# Side-chain changes in a nanobody against a DUF3887 domain-containing protein

The site on this DUF3887 domain-containing protein from Halalkalibacter mixes hydrophobic side chains with glutamates across helices, a strand and loops. A binder must cover the nonpolar surface while leaving the charges paired or in water. All structures and outcomes here were computed by a structure prediction model, and none was tested experimentally.

Target sequence: MNMKKYVSVFAAGLIALMLASCGNEEGDAGNTEGVEEKERIAETFIQQLADGNYNEAREQFDETMREAISETELAQTWEEIELQLGAFIEYEYQSTEVEDGFTIVLLEGLFEGQDVILSVSINENDEISGFYIH

Starting nanobody: QVQLQESGGGLVQPGGSLRLSCAASGSNLIILAMGWYRQAPGKQRELVAAILKNGKTDYADSVKGRFTISRDNAKNTVYLQMNSLKPEDTAVYYCTAQSFIISGPYWGQGTQVTVSS

Structure prediction before any mutation:
């Protein structure tokens, strides 16, 4: 079994769950090298979605996500988010955690109808391996 | 929210076969990955098999060659064909799914598989 493939899909989701469970602990226990770059990648990804640049946004995915999510599906997903929450206004950086080689960037997403937390998981190769809304 | 509906568990003799099914439902779902974990009494929950939306699969070494995972993306349904069952396969089998944008993973209620004479 190749555990690295699971880390690209299941582990990113599992890491997001673990963060929700441990949200009250101060903890930057991971390696902080390159974190600013990964934060910029996460912010760029959200802005690309907001600008309708879905091909560019999708190109930031790791291979597994890129193969799993088409440009059309990514566009539909963002459009449905905006239908539910209202038009996207802006994001605000919240926090970053590094765990098991992944960097989890949390952004507050401000939408016309509701504010949410946008979670972007980035692997050691600066590729997006997960995207979640809380 | 994502809901997982499992079916297909039961009692079977050693060497027999079972097919588990699990359907994911909810609005606006893109399910990136689906899979099965199992937990025997007194043991930790372990991965059995997983399948990605693109069709790539992976299996625990203990089931490789005997179990086959497949999925129907249009129905968001995953199947686990279990052949050549052994008493060691006795466990509660849990379906899991990971969606693209909804916090996960999601878990089913579990279905009992019992392999005994």
């Amino acid at each position: 079994m190749n555990m690295k493939k699971y880390v690209s899909v299941f582990a990113a989701g599992l890491i997001a769950l673990m963060l929700a469970s441990c949200g009250n602990e101060e903890g930057d226990a991971g390696n902080t090298e390159g974190v600013e770059e990964k934060e910029r990648i996460a912010e760029t990804f959200i802005q690309q979605l907001a600008d309708g640049n879905y091909n560019e946004a999708r190109e930031q995915f790791d291979e597994t996500m890129r193969e799993a999510i088409s440009e059309t599906e990514l566009a539909q997903t963002w459009e449905e988010i905006e239908l539910q929450l209202g038009a996207f206004i802006e994001y605000e950086y919240q926090s970053t955690e590094v765990e098991d080689g992944f960097t989890i960037v949390l952004l507050e997403g401000l939408f016309e109808g509701q504010d949410v937390i946008l979670s972007v998981s980035i692997n050691e190769n600066d590729e997006i391996s997960g995207f979640y809304i809380h | 929210q994502v809901q997982l509906q499992e079916s297909g568990g039961g009692l079977v003799q050693p060497g027999g076969s079972l097919r588990l099914s699990c359907a994911a439902s909810g609005s606006n779902l893109i399910i990136l990955a689906m899979g099965w974990y199992r937990q025997a009494p007194g043991k930790q929950r372990e991965l059995v098999a997983a399948i990605l939306k693109n069709g790539k699969t992976d299996y625990a070494d203990s089931v490789k060659g005997r179990f086959t995972i497949s999925r129907d993306n249009a129905k968001n349904t995953v199947y686990l064909q279990m052949n050549s069952l052994k008493p060691e396969d006795t466990a509660v089998y849990y379906c899991t799914a990971q969606s693209f944008i909804i916090s996960g993973p999601y878990w089913g209620q579990g279905t009992q598989v019992t392999v005994s004479s």

Numbering is sequential along each chain, with no antibody scheme. Each candidate changed the working design, the best nanobody up to that point.

## Valine in place of Ile101, leucine in place of Pro105

In CDR3, Ile101 contacted target Thr77, Ile81 and Phe131 and formed a backbone hydrogen bond with Ile133. Pro105 lay against target Leu14. The candidate was likely a better binder than the starting design, and both changes were kept.

Val101 preserved the isoleucine's contacts, while Leu105 had no stable partner. The pose shifted, bringing binder Ser103 against target Tyr132. Neither change could be credited alone.

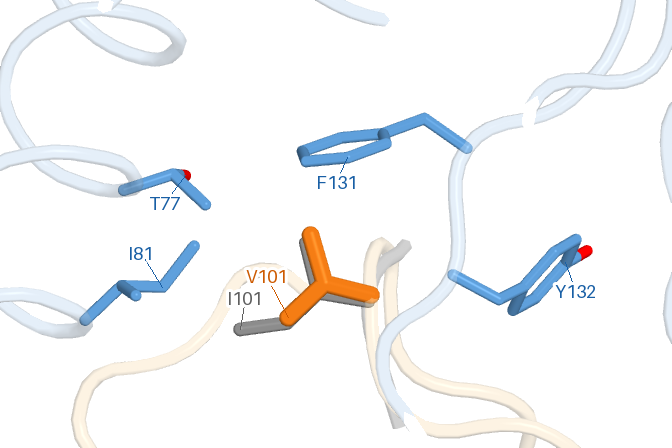
Valine (new, orange) in place of Ile101 (old, gray), with target Thr77, Ile81, Phe131 and Tyr132 in blue. Dashes in these pictures mark polar contacts in a single prediction; the text counts only contacts that most of the models share.

## Aspartate in place of Asn28

Asn28 in CDR1 grazed target Glu80. Swapping in aspartate was predicted to leave an equally good binder, and the working design stood. Asp28 made no lasting contact, suggesting that this position contributed little.

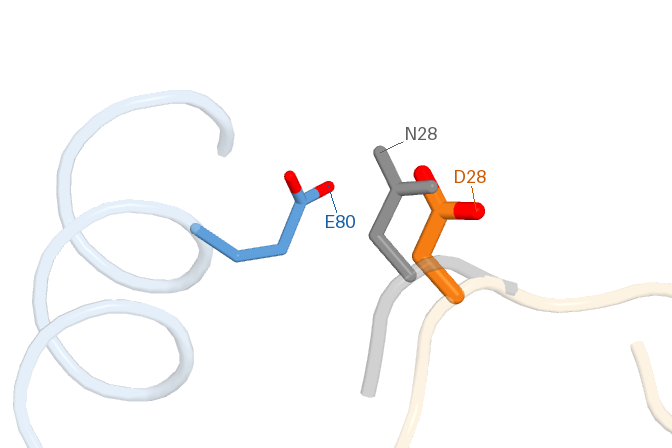
Aspartate in place of Asn28, with target Glu80.

## Tryptophan in place of Lys53 and Phe100, phenylalanine in place of Lys56, glutamate in place of Asp58

In CDR2, Lys53 bonded to target Ala68 and Glu73, Lys56 paired with target Glu67, and Asp58 touched target Tyr6. Phe100 in CDR3 sat among target Met65, Ile69, Leu74, Thr77 and Phe131. According to the prediction, this variant bound far worse than the working design.

It could not be placed reliably. Lost salt bridges or crowding by tryptophan were plausible causes.

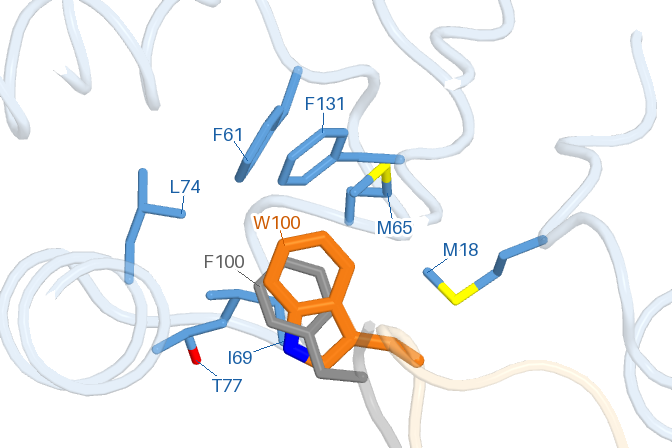
Tryptophan in place of Phe100, with target Met65, Ile69, Leu74, Thr77 and Phe131.

## Serine, glutamate, aspartate and proline in place of Ile102, Ser103, Gly104 and Leu105

Ser103 touched target Tyr132 and hydrogen-bonded to His134; the other three CDR3 residues made glancing contact at most. Against the working design, the candidate likely tied on binding and was not kept. Glu103 retained the serine's contacts and its neighbours stayed peripheral, although binder Val101 left target Thr77.

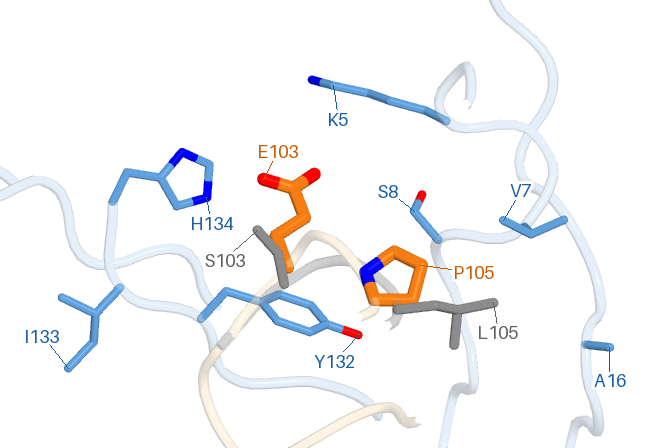
Glutamate and proline in place of Ser103 and Leu105, with target residues including Tyr132, Ile133 and His134.

## Phenylalanine in place of Gln98

Gln98 in CDR3 hydrogen-bonded to target Tyr132 and the backbone of target Val9. With phenylalanine, the nanobody was likely a poorer binder than the working design. No dependable pose emerged, perhaps because the ring could not replace the amide's hydrogen bonds.

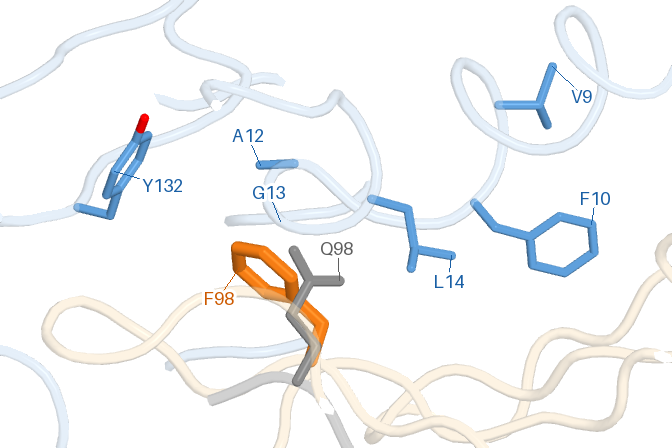
Phenylalanine in place of Gln98, with target Val9, Phe10, Leu14 and Tyr132.

## Glutamate in place of Ser103

Ser103, beside target Tyr132 and His134, was now changed alone. Swapping in glutamate was predicted to give a stronger binder, which became the working design.

Glu103 kept the hydrogen bond to target His134 and also packed against that residue, probably through its longer reach. In the shifted pose, binder Leu52 met target Met18. The accompanying changes may have masked this benefit in the earlier candidate.

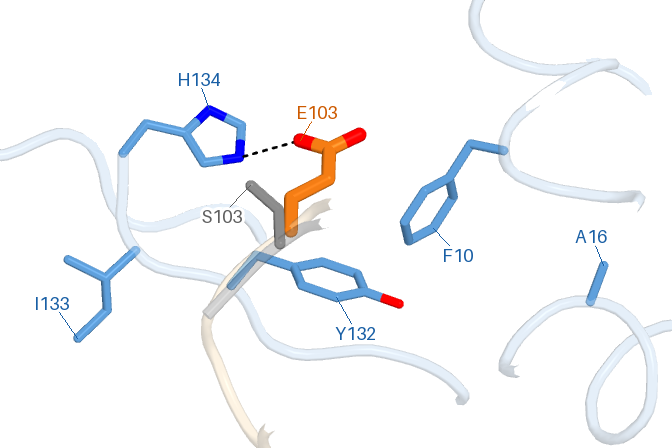
Glutamate in place of Ser103, with target Tyr132, Ile133 and His134.

## Tyrosine in place of Lys53

Lys53 formed a salt bridge with target Glu73 and a hydrogen bond to the backbone of target Ala68. According to the prediction, the tyrosine variant bound far worse than the working design. Its placement was uncertain, but this isolated change suggested that the acidic helix needed a flexible, positively charged partner.

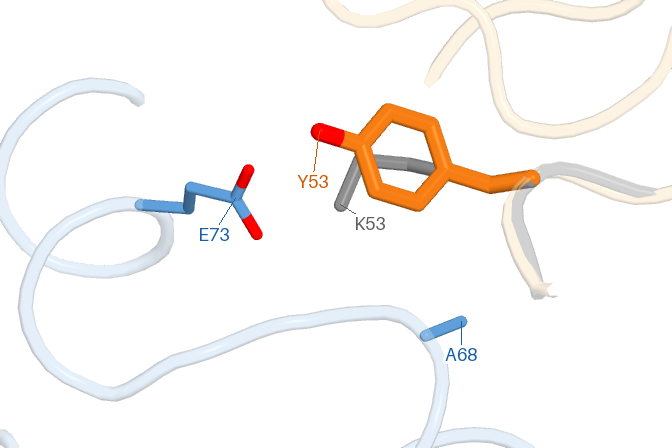
Tyrosine in place of Lys53, laid onto the earlier design's pose, with target Ala68 and Glu73.

## Serine in place of Leu52

Leu52 in CDR2 rested on target Met18. Against the working design, serine likely won on binding and was carried forward.

Ser52 had no stable contact, but binder Ala33, Ala50 and Leu105 settled onto target Phe10 as some contacts with target Leu14 and Ile15 were lost. The smaller side chain may have allowed this repositioning.

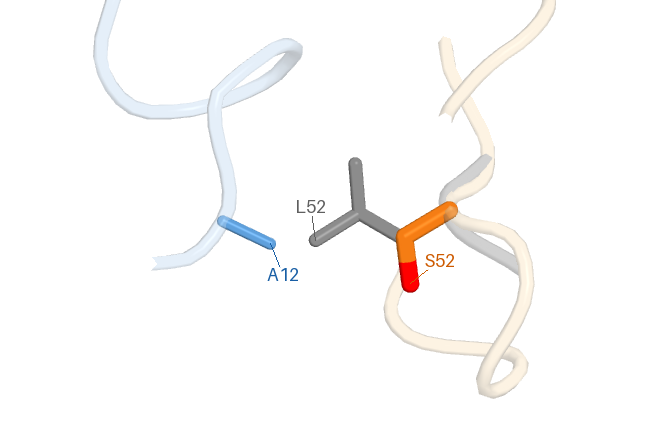
Serine in place of Leu52, with the old binder laid onto the new pose and target Ala12 shown.

## Phenylalanine in place of Ser52, tyrosine in place of Phe100

Ser52 had no regular partner, whereas Phe100 contacted target Met65, Ile69, Leu74 and Thr77. The candidate was likely a far poorer binder than the working design. With no reliable pose, either bulk at position 52 or a hydroxyl in the largely nonpolar pocket could have been responsible.

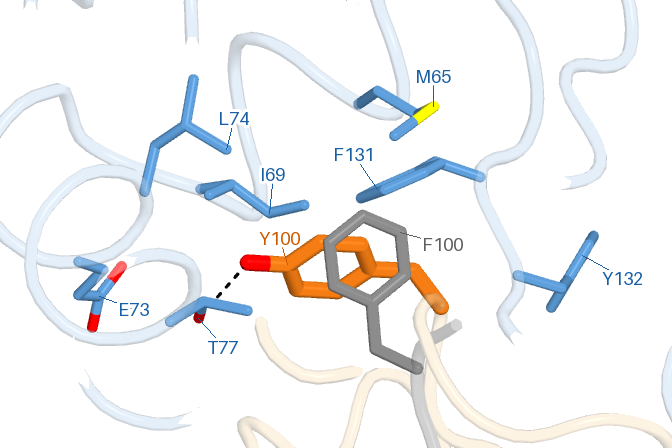
Tyrosine in place of Phe100, with target Met65, Ile69, Leu74 and Thr77.

## Tryptophan, aspartate and phenylalanine in place of Leu29, Leu32 and Gln98

In CDR1, Leu29 touched target Glu80, and Leu32 touched target Leu14 and Ile69. Gln98 now lay against target Phe10. These swaps were predicted to leave a much weaker binder.

The pose was unresolved. Phe98 had already been unfavorable alone, and a charge at the hydrophobic contact of position 32 may have added to the cost.

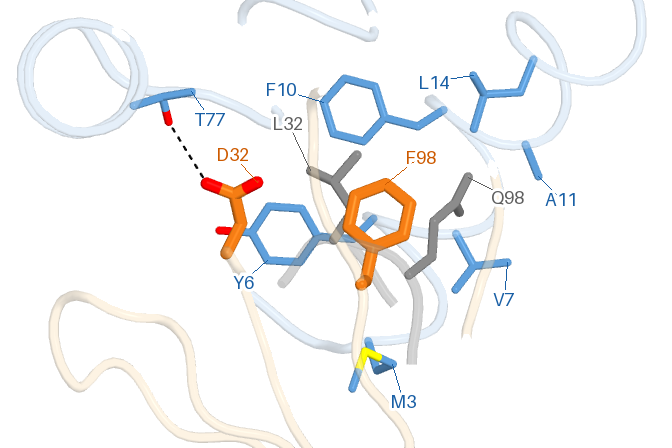
Phenylalanine and aspartate in place of Gln98 and Leu32, with target residues including Phe10 and Leu14.

## Lysine in place of Gln98

Gln98 leaned on target Phe10. According to the prediction, the lysine variant bound far worse than the working design.

Lys98 only brushed target Val9, Leu17, Met18 and Tyr132, and binder Ala33, Ala50 and Leu105 all left target Phe10. A charge probably suited this nonpolar region poorly. Since phenylalanine also lost, hydrophobicity alone did not seem sufficient.

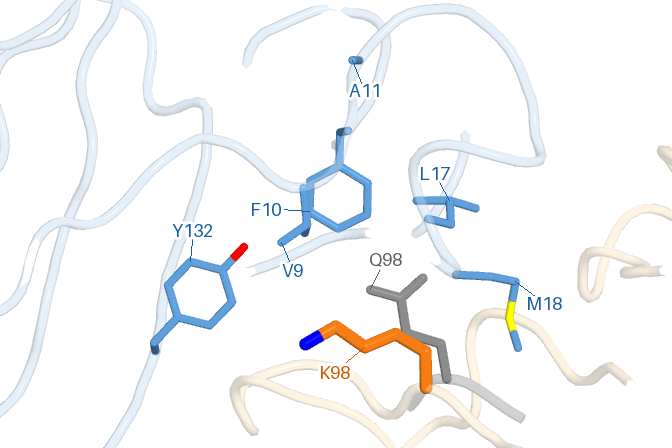
Lysine in place of Gln98, with target Val9, Phe10, Leu17, Met18 and Tyr132.

## Phenylalanine, threonine and leucine in place of Leu29, Ile30 and Asn54

Leu29 contacted target Glu80, Ile30 contacted target Ile69 and Glu73, and Asn54 in CDR2 skimmed target Glu67 and Ala68. Against the working design, the candidate likely won on binding and was adopted.

Phe29 spread across target Thr77, Glu80 and Ile81, Leu54 packed against target Glu67 and Ala68, and Thr30 retained target Ile69. Broader coverage of the helices may explain the gain, though no change was isolated.

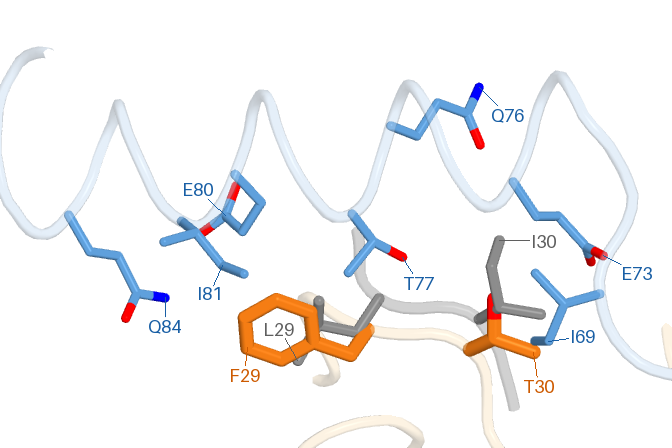
Phenylalanine and threonine in place of Leu29 and Ile30, with target Ile69, Glu73, Thr77, Glu80 and Ile81.

## Serine in place of Asn28 and Thr96, aspartate in place of Lys56, leucine in place of Ser99

Of these residues, only Asn28 had a steady partner, target Glu80. The candidate was likely a better binder than the working design and replaced it.

Ser28 stayed against target Glu80, and the others still had no stable contact. The shifted pose added a hydrogen bond from binder framework Gln1 to target Gln84, but the contacts did not reveal which change helped.

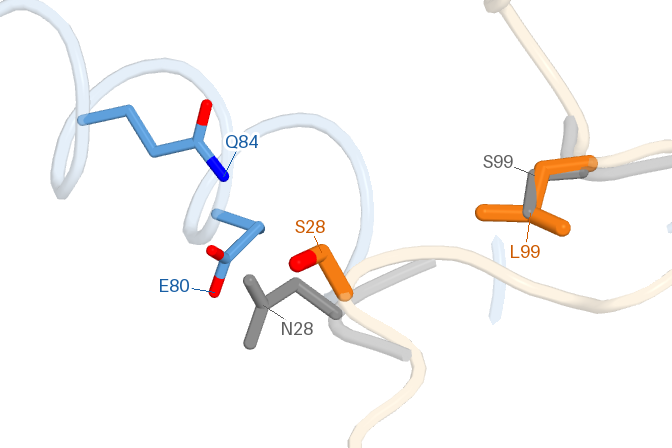
Serine and leucine in place of Asn28 and Ser99, with target Glu80 and Gln84.

## Glycine, tyrosine, arginine and isoleucine in place of Ser28, Phe29, Lys53 and Leu105

Ser28 and Phe29 lay on the helix around target Glu80, Lys53 held target Ala68 and Glu73, and Leu105 lacked a steady partner. The swaps were predicted to leave a weaker binder.

Tyr29 and Arg53 preserved their predecessors' contacts, and Ile105 reached target Tyr6. Gly28 scarcely met target Glu80, and binder Gln1 lost its hydrogen bond. These losses may have mattered, but the cause remained unclear.

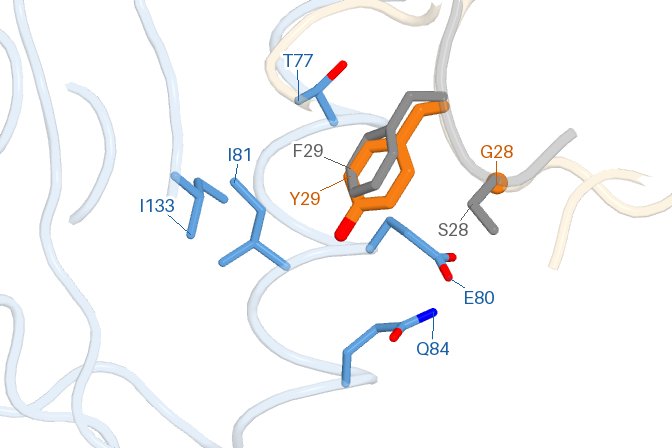
Tyrosine and glycine in place of Phe29 and Ser28, with target Thr77, Glu80, Ile81 and Gln84.

## Methionine, leucine, threonine and glutamine in place of Leu32, Ser52, Leu54 and Phe100

Leu32 touched target Phe10 and Ile69, Leu54 touched target Glu67 and Ala68, Phe100 occupied its pocket, and Ser52 had no stable partner. According to the prediction, this variant bound far worse than the working design.

No trustworthy pose was found. Polar glutamine in the pocket was a plausible cause, although the favorable change at position 52 had also been reversed.

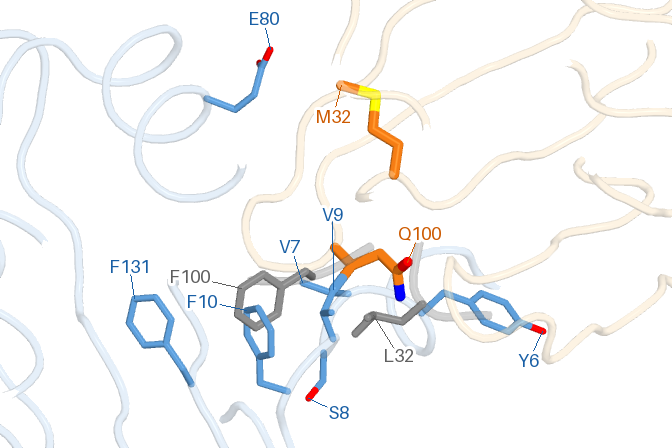
Glutamine and methionine in place of Phe100 and Leu32, with target residues including Phe10 and Phe131.

## The resulting design

The best design was the candidate that introduced Ser28, Asp56, Ser96 and Leu99. It also carried Phe29, Thr30, Ser52, Leu54, Val101, Glu103 and Leu105. It was predicted to bind far better than the start, with a confidently modelled interface.

Final nanobody: QVQLQESGGGLVQPGGSLRLSCAASGSSFTILAMGWYRQAPGKQRELVAAISKLGDTDYADSVKGRFTISRDNAKNTVYLQMNSLKPEDTAVYYCSAQLFVIEGLYWGQGTQVTVSS

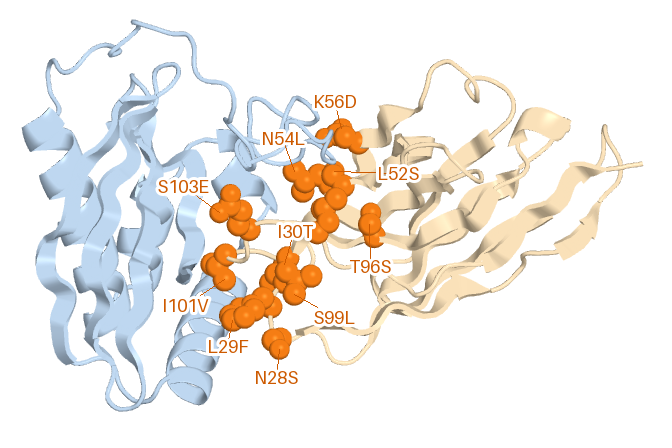
The final complex, with the target pale blue, the binder pale orange and side chains that differ from the start as orange spheres.

## What this target wants from a binder

The predictions favored nonpolar packing along the target's helices, with phenylalanine at binder positions 29 and 100 and leucine at 32 and 54. Phe100 sat among target Met65, Ile69, Leu74, Thr77 and Phe131, and every candidate replacing it fared far worse, though always alongside other changes.

They also favored binder Lys53 paired with target Glu73, Val101 bonded through its backbone to target Ile133, and Glu103 against target His134. A small serine at 52 and a neutral glutamine at 98 were preferred, although neither made steady contact in the final model.

The clearest changes to avoid were tyrosine at 53 and lysine or phenylalanine at 98. Combined changes also cautioned against a charge at 32 and larger or more polar side chains at 100.